Client: The DUF3291 domain-containing protein from Bacillales presents exposed aromatic rings bordered by positively charged side chains. How does a minibinder cover something so greasy while accommodating those charges?

The target is: MLISVTRVRLKGRWALPFFIYHIVRSNQQLNGAAGMLHSDLTRDSWIVGWTMSAWENKDRMLEYRNRGDHAKAMRIARRIGDEFEAVHWEADTIPSWTEAKTRLHQKYGRKSDTRKR

The starting binder is: MSIDEKADELLDKIKKGEASEEDRKEFARIFFEFTKEFVSEALKYLKENPEDKEFLESLEEFVEDLVESQKAFKEEAKKKIEELKQ

Folding the sequences together gives this model.
């Protein structure tokens, strides 16, 4: 299965209500997405959020990502956030958040996010 | 205690089912202050970027949906209160 993980750092906590609004709309689209196997959300702080989703294959993930409310959310996020990071890989099981965060930080050349929470 | 730390504490209580009514009210008040701050920042952004119709339309949708959700909550609460009176 294809694991997709994203991390977003917001410009400030004032962006939270609008960011959460778009996350909720993206999750409504996600719940109806063909080939979606698992989803989860977590945060490091009020301004750093993480999403995880698991897909039958990469094409199913791309169909979700590049349409509708999720595509709009990605465009809108550029006005309220400073960092937009993503990683995906093939796996047989759903990873822990520790593994997922490690993989993303490795892609971006760091051990962990040490900026303020 | 910072507002971020207060909000974290309150949210944790809410998730665990340990939040009092006062805790829930305080969390809602804090989040509403964030929402007022957001609208202020968004209007400032649009004043500087009047051509960004996509952001303007998204802001309008956000505000309209926020108003509609508050109305829906109020109507549901009124309905449950009336059921208790009967």
């Amino acid at each position: 299965m294809l694991i997709s993980v994203t991390r977003v750092r917001l410009k400030g906590r004032w962006a939270l209500p609008f960011f959460i609004y778009h996350i909720v709309r993206s999750n409504q689209q996600l719940n109806g997405a063909a080939g979606m196997l698992h989803s989860d959300l977590t945060r490091d702080s009020w301004i750093v959020g993480w999403t995880m989703s698991a897909w039958e294959n990469k094409d199913r993930m791309l169909e979700y990502r590049n349409r509708g409310d999720h595509a709009k959310a990605m465009r809108i996020a550029r006005r309220i956030g400073d960092e937009f990071e993503a990683v995906h890989w093939e796996a047989d099981t759903i990873p822990s958040w520790t593994e997922a965060k490690t993989r993303l930080h490795q892609k971006y050349g760091r051990k962990s996010d040490t900026r303020k929470r | 205690m910072s507002i971020d730390e207060k909000a974290d504490e309150l949210l944790d209580k809410i998730k665990k089912g340990e939040a009092s009514e006062e805790d829930r009210k305080e969390f809602a008040r804090i989040f509403f202050e964030f929402t007022k701050e957001f609208v202020s920042e968004a209007l400032k952004y649009l004043k500087e970027n009047p051509e960004d119709k996509e952001f303007l339309e998204s802001l309008e949708e956000f505000v309209e949906d926020l108003v509609e959700s508050q109305k829906a909550f109020k109507e549901e609460a009124k309905k449950k209160i009336e059921e208790l009176k009967q």

Consultant: We can compare each mutant with the running best and carry forward only those that improve on it. Structures and outcomes alike come from computational prediction, not from an assay.

Client: Does combining F27L, F38L and F62L tend to improve or spoil binding?

Consultant: It tends to spoil predicted binding. The binder's Leu27 no longer reaches target Trp46, although Leu38 and Leu62 still lie against the patch around target Phe18. Smaller side chains may cover these rings less fully.

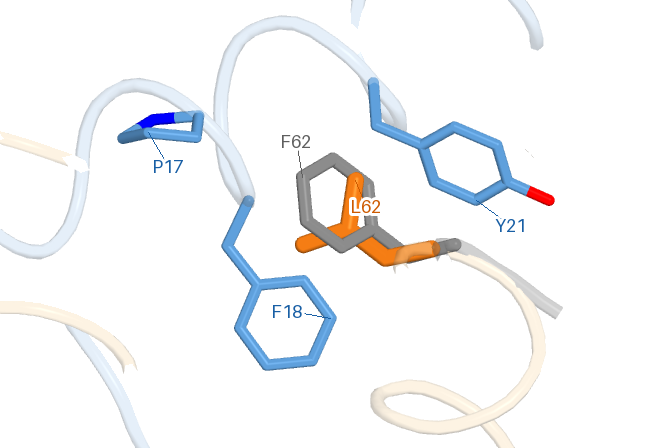
F62L beside target Pro17, Phe18 and Tyr21, with the old side chain gray, the new one orange and target residues blue. Dashes in these pictures mark polar contacts in a single prediction; only those that persist from model to model count as bonds in the text.

Client: Should I prioritize the mutant with F34I, E54K and F55S?

Consultant: No, predicted binding falls sharply, and no reliable complex emerges. In the running best, both phenylalanines lie against the target, and Glu54 pairs with target Arg75 and Arg79. Lost packing and charge repulsion could both contribute.

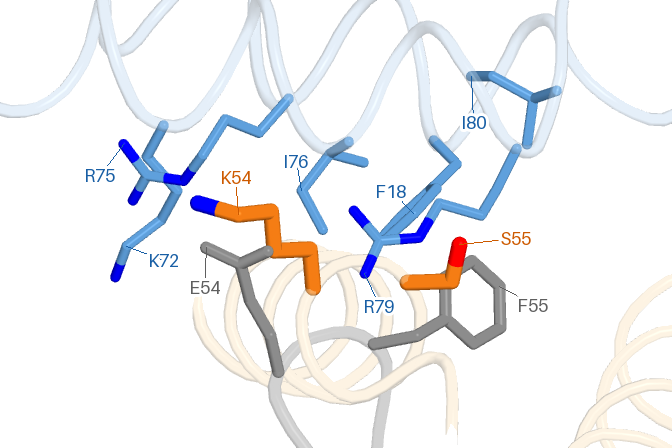
F55S and E54K laid onto the earlier pose, near target Phe18, Arg75 and Arg79.

Client: True or false: compared with the running best, E37V changes binding very little.

Consultant: False; modelled binding deteriorates. Valine touches target Trp14 just as glutamate does, so the contacts don't explain it. Valine's lower preference for helices might.

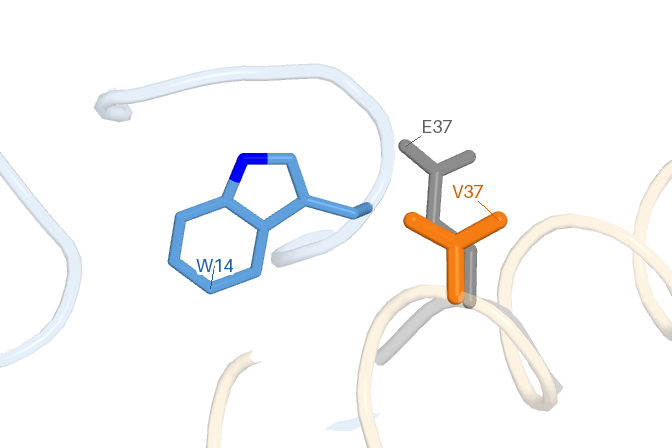
E37V beside target Trp14.

Client: Does the mutant with L11Q, Y45F and E61G lose affinity?

Consultant: No, it gains predicted affinity and becomes the running best. Binder Gln11 stays against target Trp46 and adds a hydrogen bond to target Arg43, which leucine cannot make. Binder Phe45 still meets target Arg79, while Gly61 gives up salt bridges to target Arg25 and Lys72. The new bond may help, but no replacement is isolated.

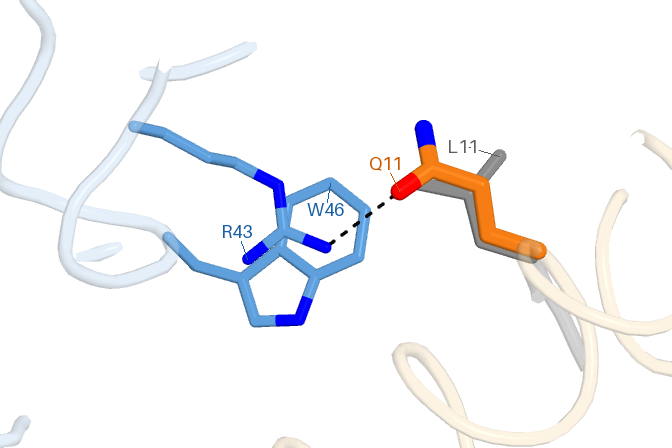
L11Q beside target Arg43 and Trp46.

Client: Does binding get worse or better with D4W, E37M and F62L?

Consultant: Much worse, the prediction suggests, with no dependable placement of the binder. Removing binder Asp4 takes away the charge partner of target Arg13, and Leu62 offers less surface than phenylalanine. Either could matter.

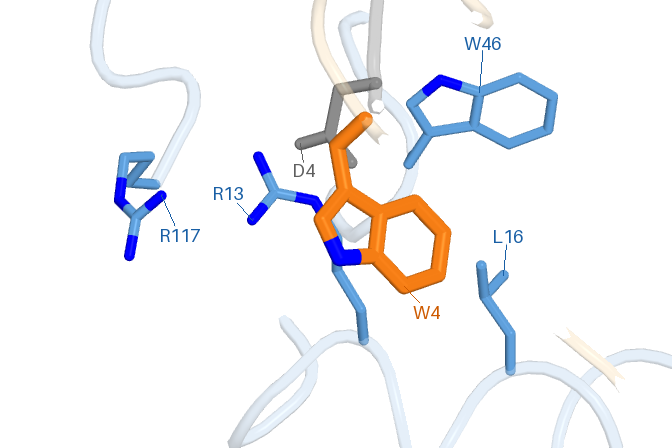
D4W near target Arg13, Leu16 and Trp46.

Client: Do F34V, F38L and D52M together tend to improve or spoil binding?

Consultant: They spoil it badly in the model, leaving the bound arrangement uncertain. Two binder rings that cover the stretch from target Arg13 to Phe18 disappear, as does the charge that pairs with target Arg79. Several supports probably weaken at once.

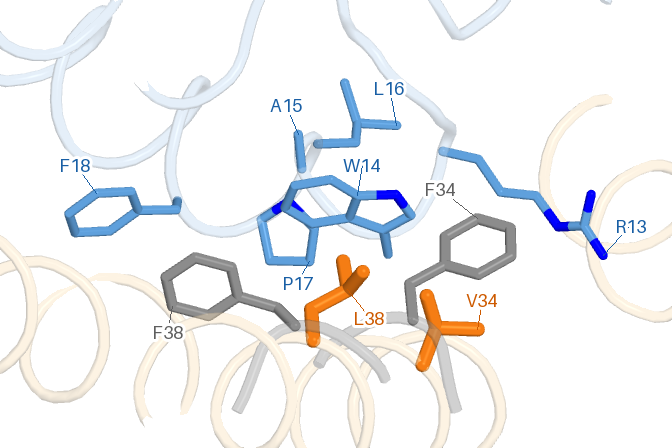
F38L and F34V laid onto the earlier pose, near target Trp14, Pro17 and Phe18.

Client: Should I prioritize D4K when choosing which binders to make?

Consultant: No, deprioritize it; expected binding falls. Binder Lys4 touches target Arg13, but loses aspartate's salt bridge to it and its contacts with target Trp46. The binder's links to target Arg43 also go. A negative charge appears to suit this corner better.

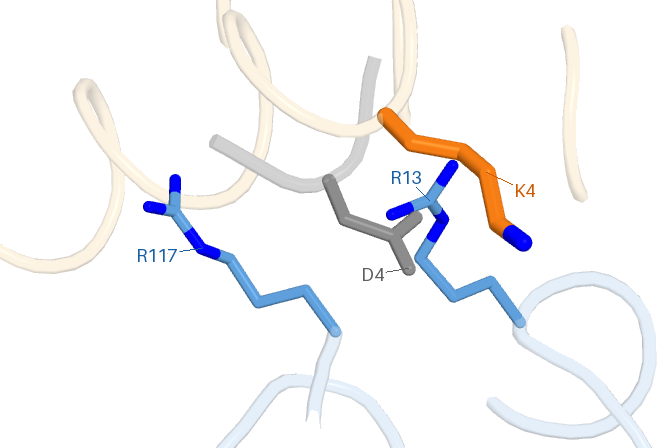
D4K near target Arg13 and Arg117, with the old binder laid onto the new pose.

Client: True or false: combining E37W, D52I and G61Y changes binding very little.

Consultant: False; computed binding deteriorates greatly, and there is no trustworthy structure to read. Bulky rings might crowd target Trp14 and Tyr21, and isoleucine cannot keep binder Asp52's salt bridge to target Arg79.

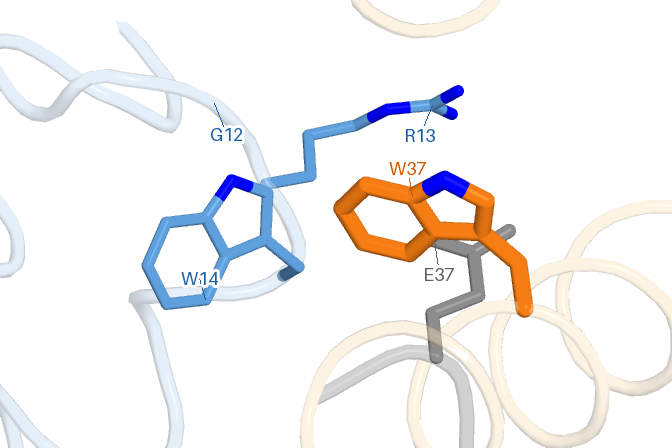
E37W near target Gly12, Arg13 and Trp14.

Client: Does the mutant with F34R, F38Y and F62I lose affinity?

Consultant: Yes, the predicted loss is large, and the binder finds no convincing position. The three original rings cover the surface around target Pro17 and Phe18. Adding charge and polarity while trimming bulk plausibly disrupts that nonpolar fit.

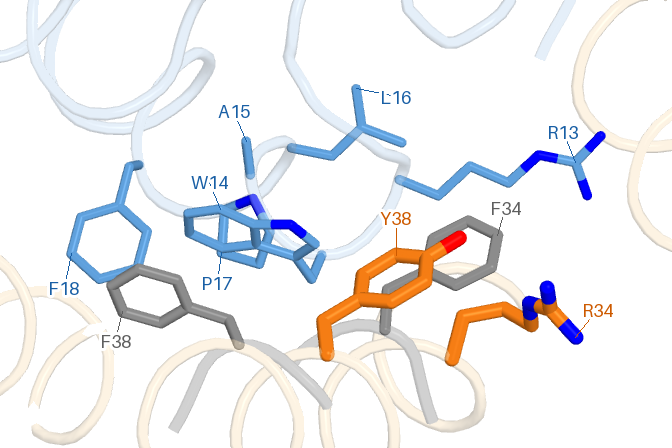
F38Y and F34R near target Trp14, Pro17 and Phe18.

Client: Can you tell me whether binding gets worse or better with F45I, E54S and F55L?

Consultant: Far worse, by prediction, and the binder shifts. Its Ser54 loses the salt bridges to target Arg75 and Arg79. Its Ile45 and Leu55 also leave Arg79, touching target Trp14 and Phe18 respectively. That arginine seems to favor both acids and rings as neighbors.

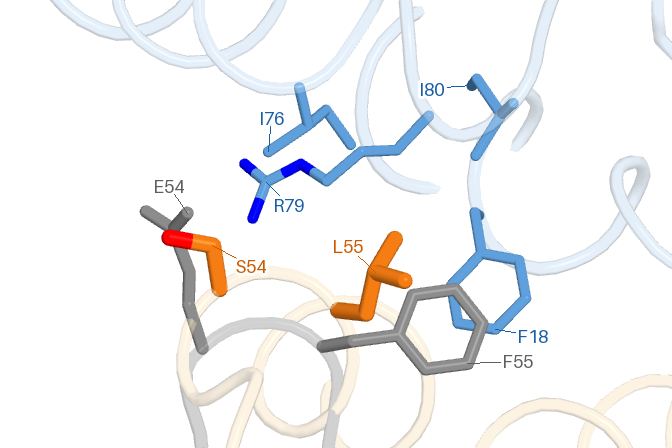
F55L and E54S near target Phe18, Ile76 and Arg79, with the old binder laid onto the new pose.

Client: Does the combination of A7L, E37G and F55P tend to improve or spoil binding?

Consultant: It is expected to spoil it severely. Binder Leu7 keeps contact with target Trp46, but Gly37 only grazes target Trp14, and Pro55 loses target Phe18. Glycine and proline may also destabilize the binder's second and third helices.

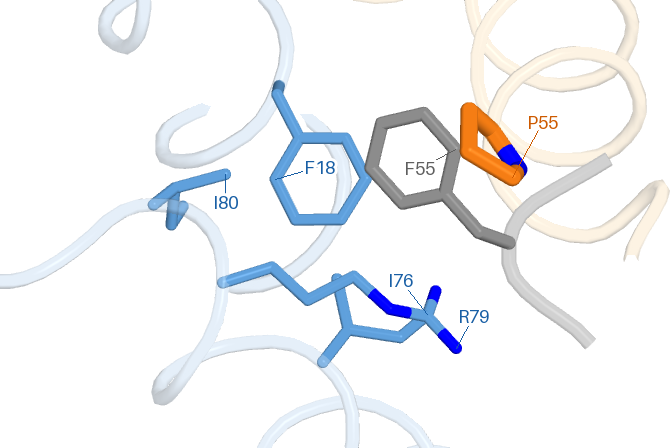
F55P near target Phe18, Ile76 and Arg79.

Client: Should a mutant with A7P, F31R and D52S be a priority?

Consultant: No, modelled binding drops steeply, and the binder moves. Its Pro7 loses target Trp46, its Arg31 leaves target Leu16, Pro17 and Ile20, and its Ser52 scarcely reaches target Arg79. A proline within a helix and a charge facing nonpolar residues are both likely liabilities.

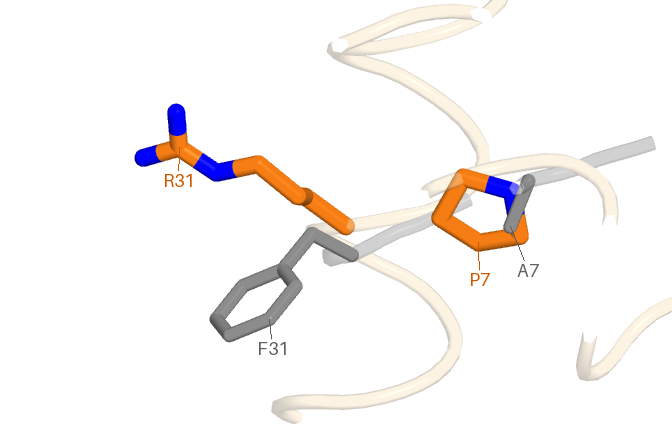
F31R and A7P, with the old binder laid onto the new pose and no target residue near enough to draw.

Client: True or false: E41M leaves binding much as it is.

Consultant: False; predicted binding deteriorates. Both side chains rest against target Trp14, so the contacts offer no explanation. A greasier neighbor for that ring is not automatically better.

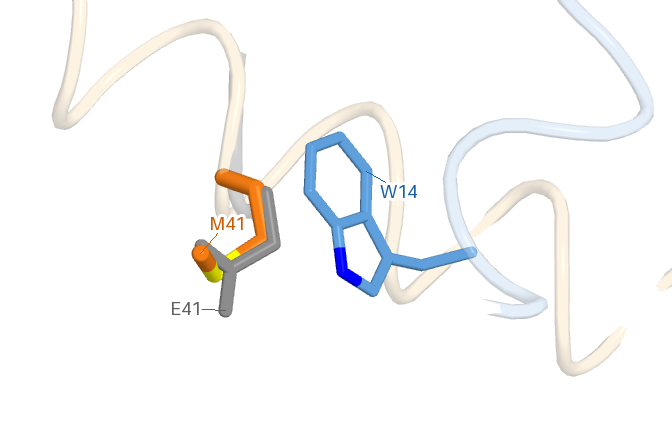
E41M beside target Trp14.

Client: Is affinity lost with E41R, F45Y and V67P?

Consultant: No, computed affinity rises, making this the running best. Binder Arg41 lies against target Trp14, possibly forming a cation–π interaction, and the restored Tyr45 stays on target Arg79. Binder Pro67 sits in a loop without lasting target contact, while Phe55 gains target Ile76. The three replacements' contributions cannot be separated.

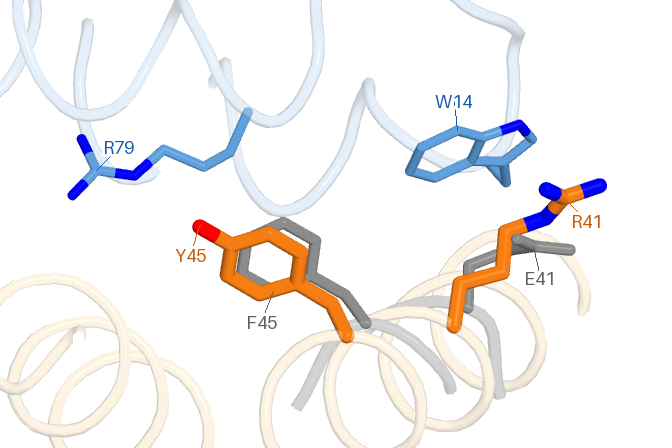
E41R and F45Y with target Trp14 and Arg79.

Client: Does binding get worse or better with Q11N?

Consultant: Most likely neither, according to the prediction, so binder Gln11 stays. The shorter asparagine loses touch with target Trp46, suggesting that this particular contact adds little here.

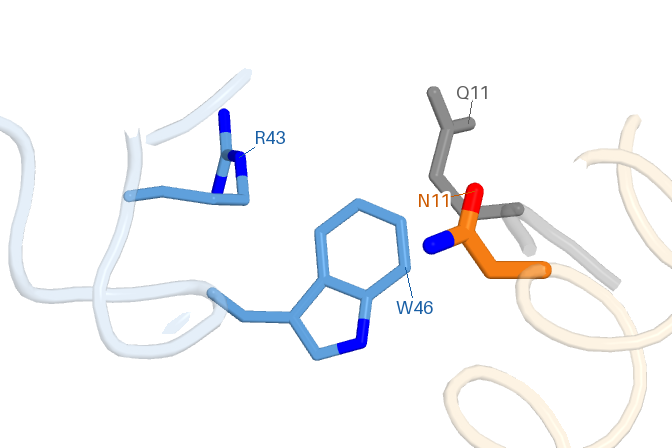
Q11N near target Arg43 and Trp46.

Client: Does the F38W replacement tend to improve or spoil binding?

Consultant: It tends to spoil it in the model. Tryptophan keeps target Trp14 and Phe18 and also reaches target Ile80, but binder Phe55 loses its contact with Phe18. The larger ring may displace a useful neighbor.

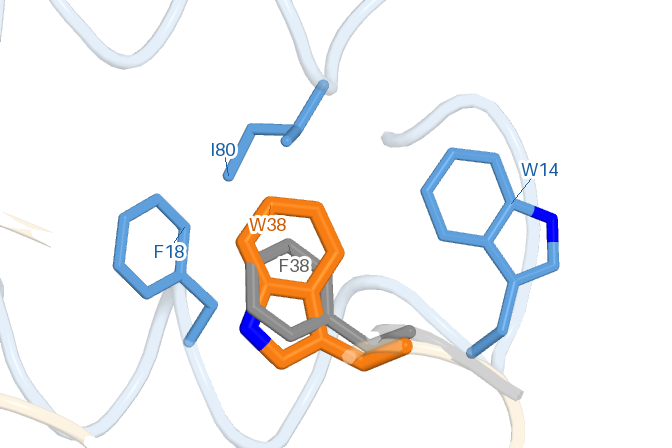
F38W among target Trp14, Phe18 and Ile80.

Client: Should I prioritize A7L on its own?

Consultant: Yes, predicted binding rises, and it becomes the running best. Leucine meets target Trp46 as alanine does, but offers more nonpolar surface, and binder Phe31 now touches that ring too. Snugger packing is the likely reason. The earlier loss with A7L therefore probably comes from its companion replacements.

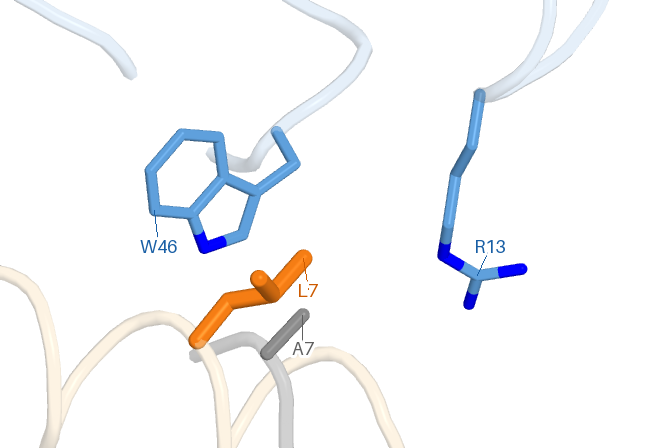
A7L beside target Arg13 and Trp46.

Client: True or false: L7E, F34H and R41S together change binding very little.

Consultant: False; expected binding deteriorates. Binder Glu7 gains a salt bridge to target Arg13, but His34 loses target Leu16, Ser41 hardly meets target Trp14, and the links to target Arg43 vanish. The added charge pairing apparently cannot compensate.

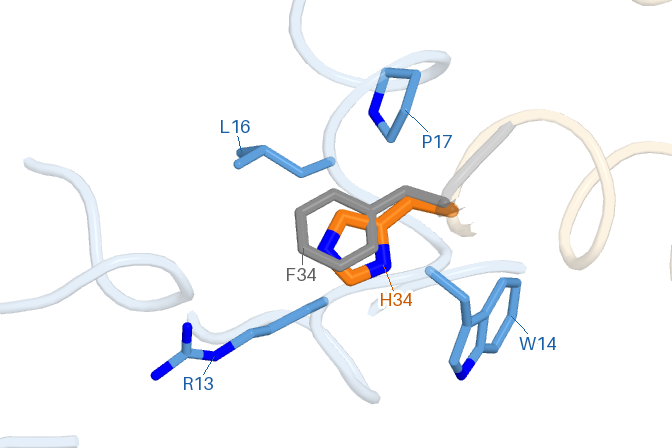
F34H near target Arg13, Trp14, Leu16 and Pro17.

Client: Does the mutant with F34D, D52T and E57R lose affinity?

Consultant: Yes, it loses a great deal of predicted affinity, and the binder changes position. Its Asp34 leaves the patch around target Pro17, perhaps because burying an acid is costly, and its Thr52 lacks the salt bridge to target Arg79. Binder position 57 makes no consistent target contact either way.

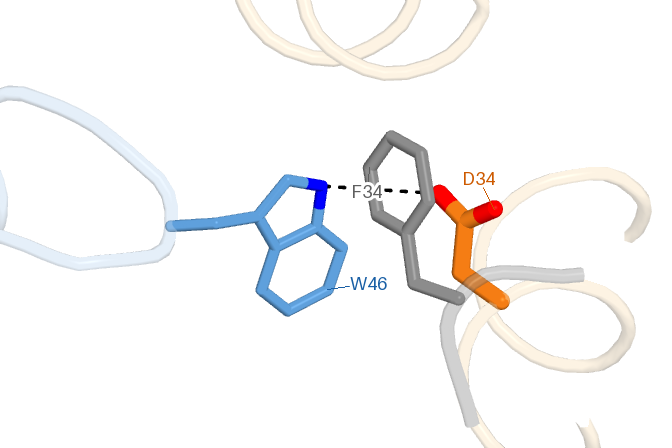
F34D with target Trp46, the old binder laid onto the new pose.

Client: Which design ranks best overall?

Consultant: The one carrying A7L, L11Q, E41R, E61G and V67P. Its predicted binding is far better than the starting binder's, and its interface is modelled with confidence.

Its sequence is: MSIDEKLDELQDKIKKGEASEEDRKEFARIFFEFTKEFVSRALKYLKENPEDKEFLESLEGFVEDLPESQKAFKEEAKKKIEELKQ

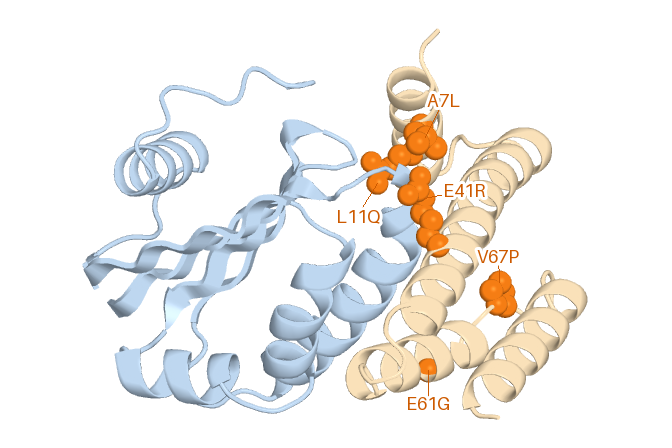
The whole final complex, with the target pale blue, the binder pale orange and side chains that differ from the start as orange spheres.

Client: What does this target want from a binder?

Consultant: The predictions favor an aromatic center with acidic edges. Binder Phe31, Phe34, Phe38, Phe55 and Phe62 cover the target helix around Pro17 and Phe18, while leucine at binder position 7 suits target Trp46. At the edges, binder Asp4 and Asp8 pair with target Arg13 and Arg43, and binder Asp52 and Glu54 with target Arg79, Glu54 also reaching target Arg75. Binder Glu37 and Arg41 both rest against target Trp14.

The predictions disfavor lysine at binder position 4, valine at 37, tryptophan at 38 and methionine at 41, each seen alone. They also argue against shrinking or charging the central rings, removing the acids facing target Arg79, and putting proline inside helices, though that evidence comes from combined replacements.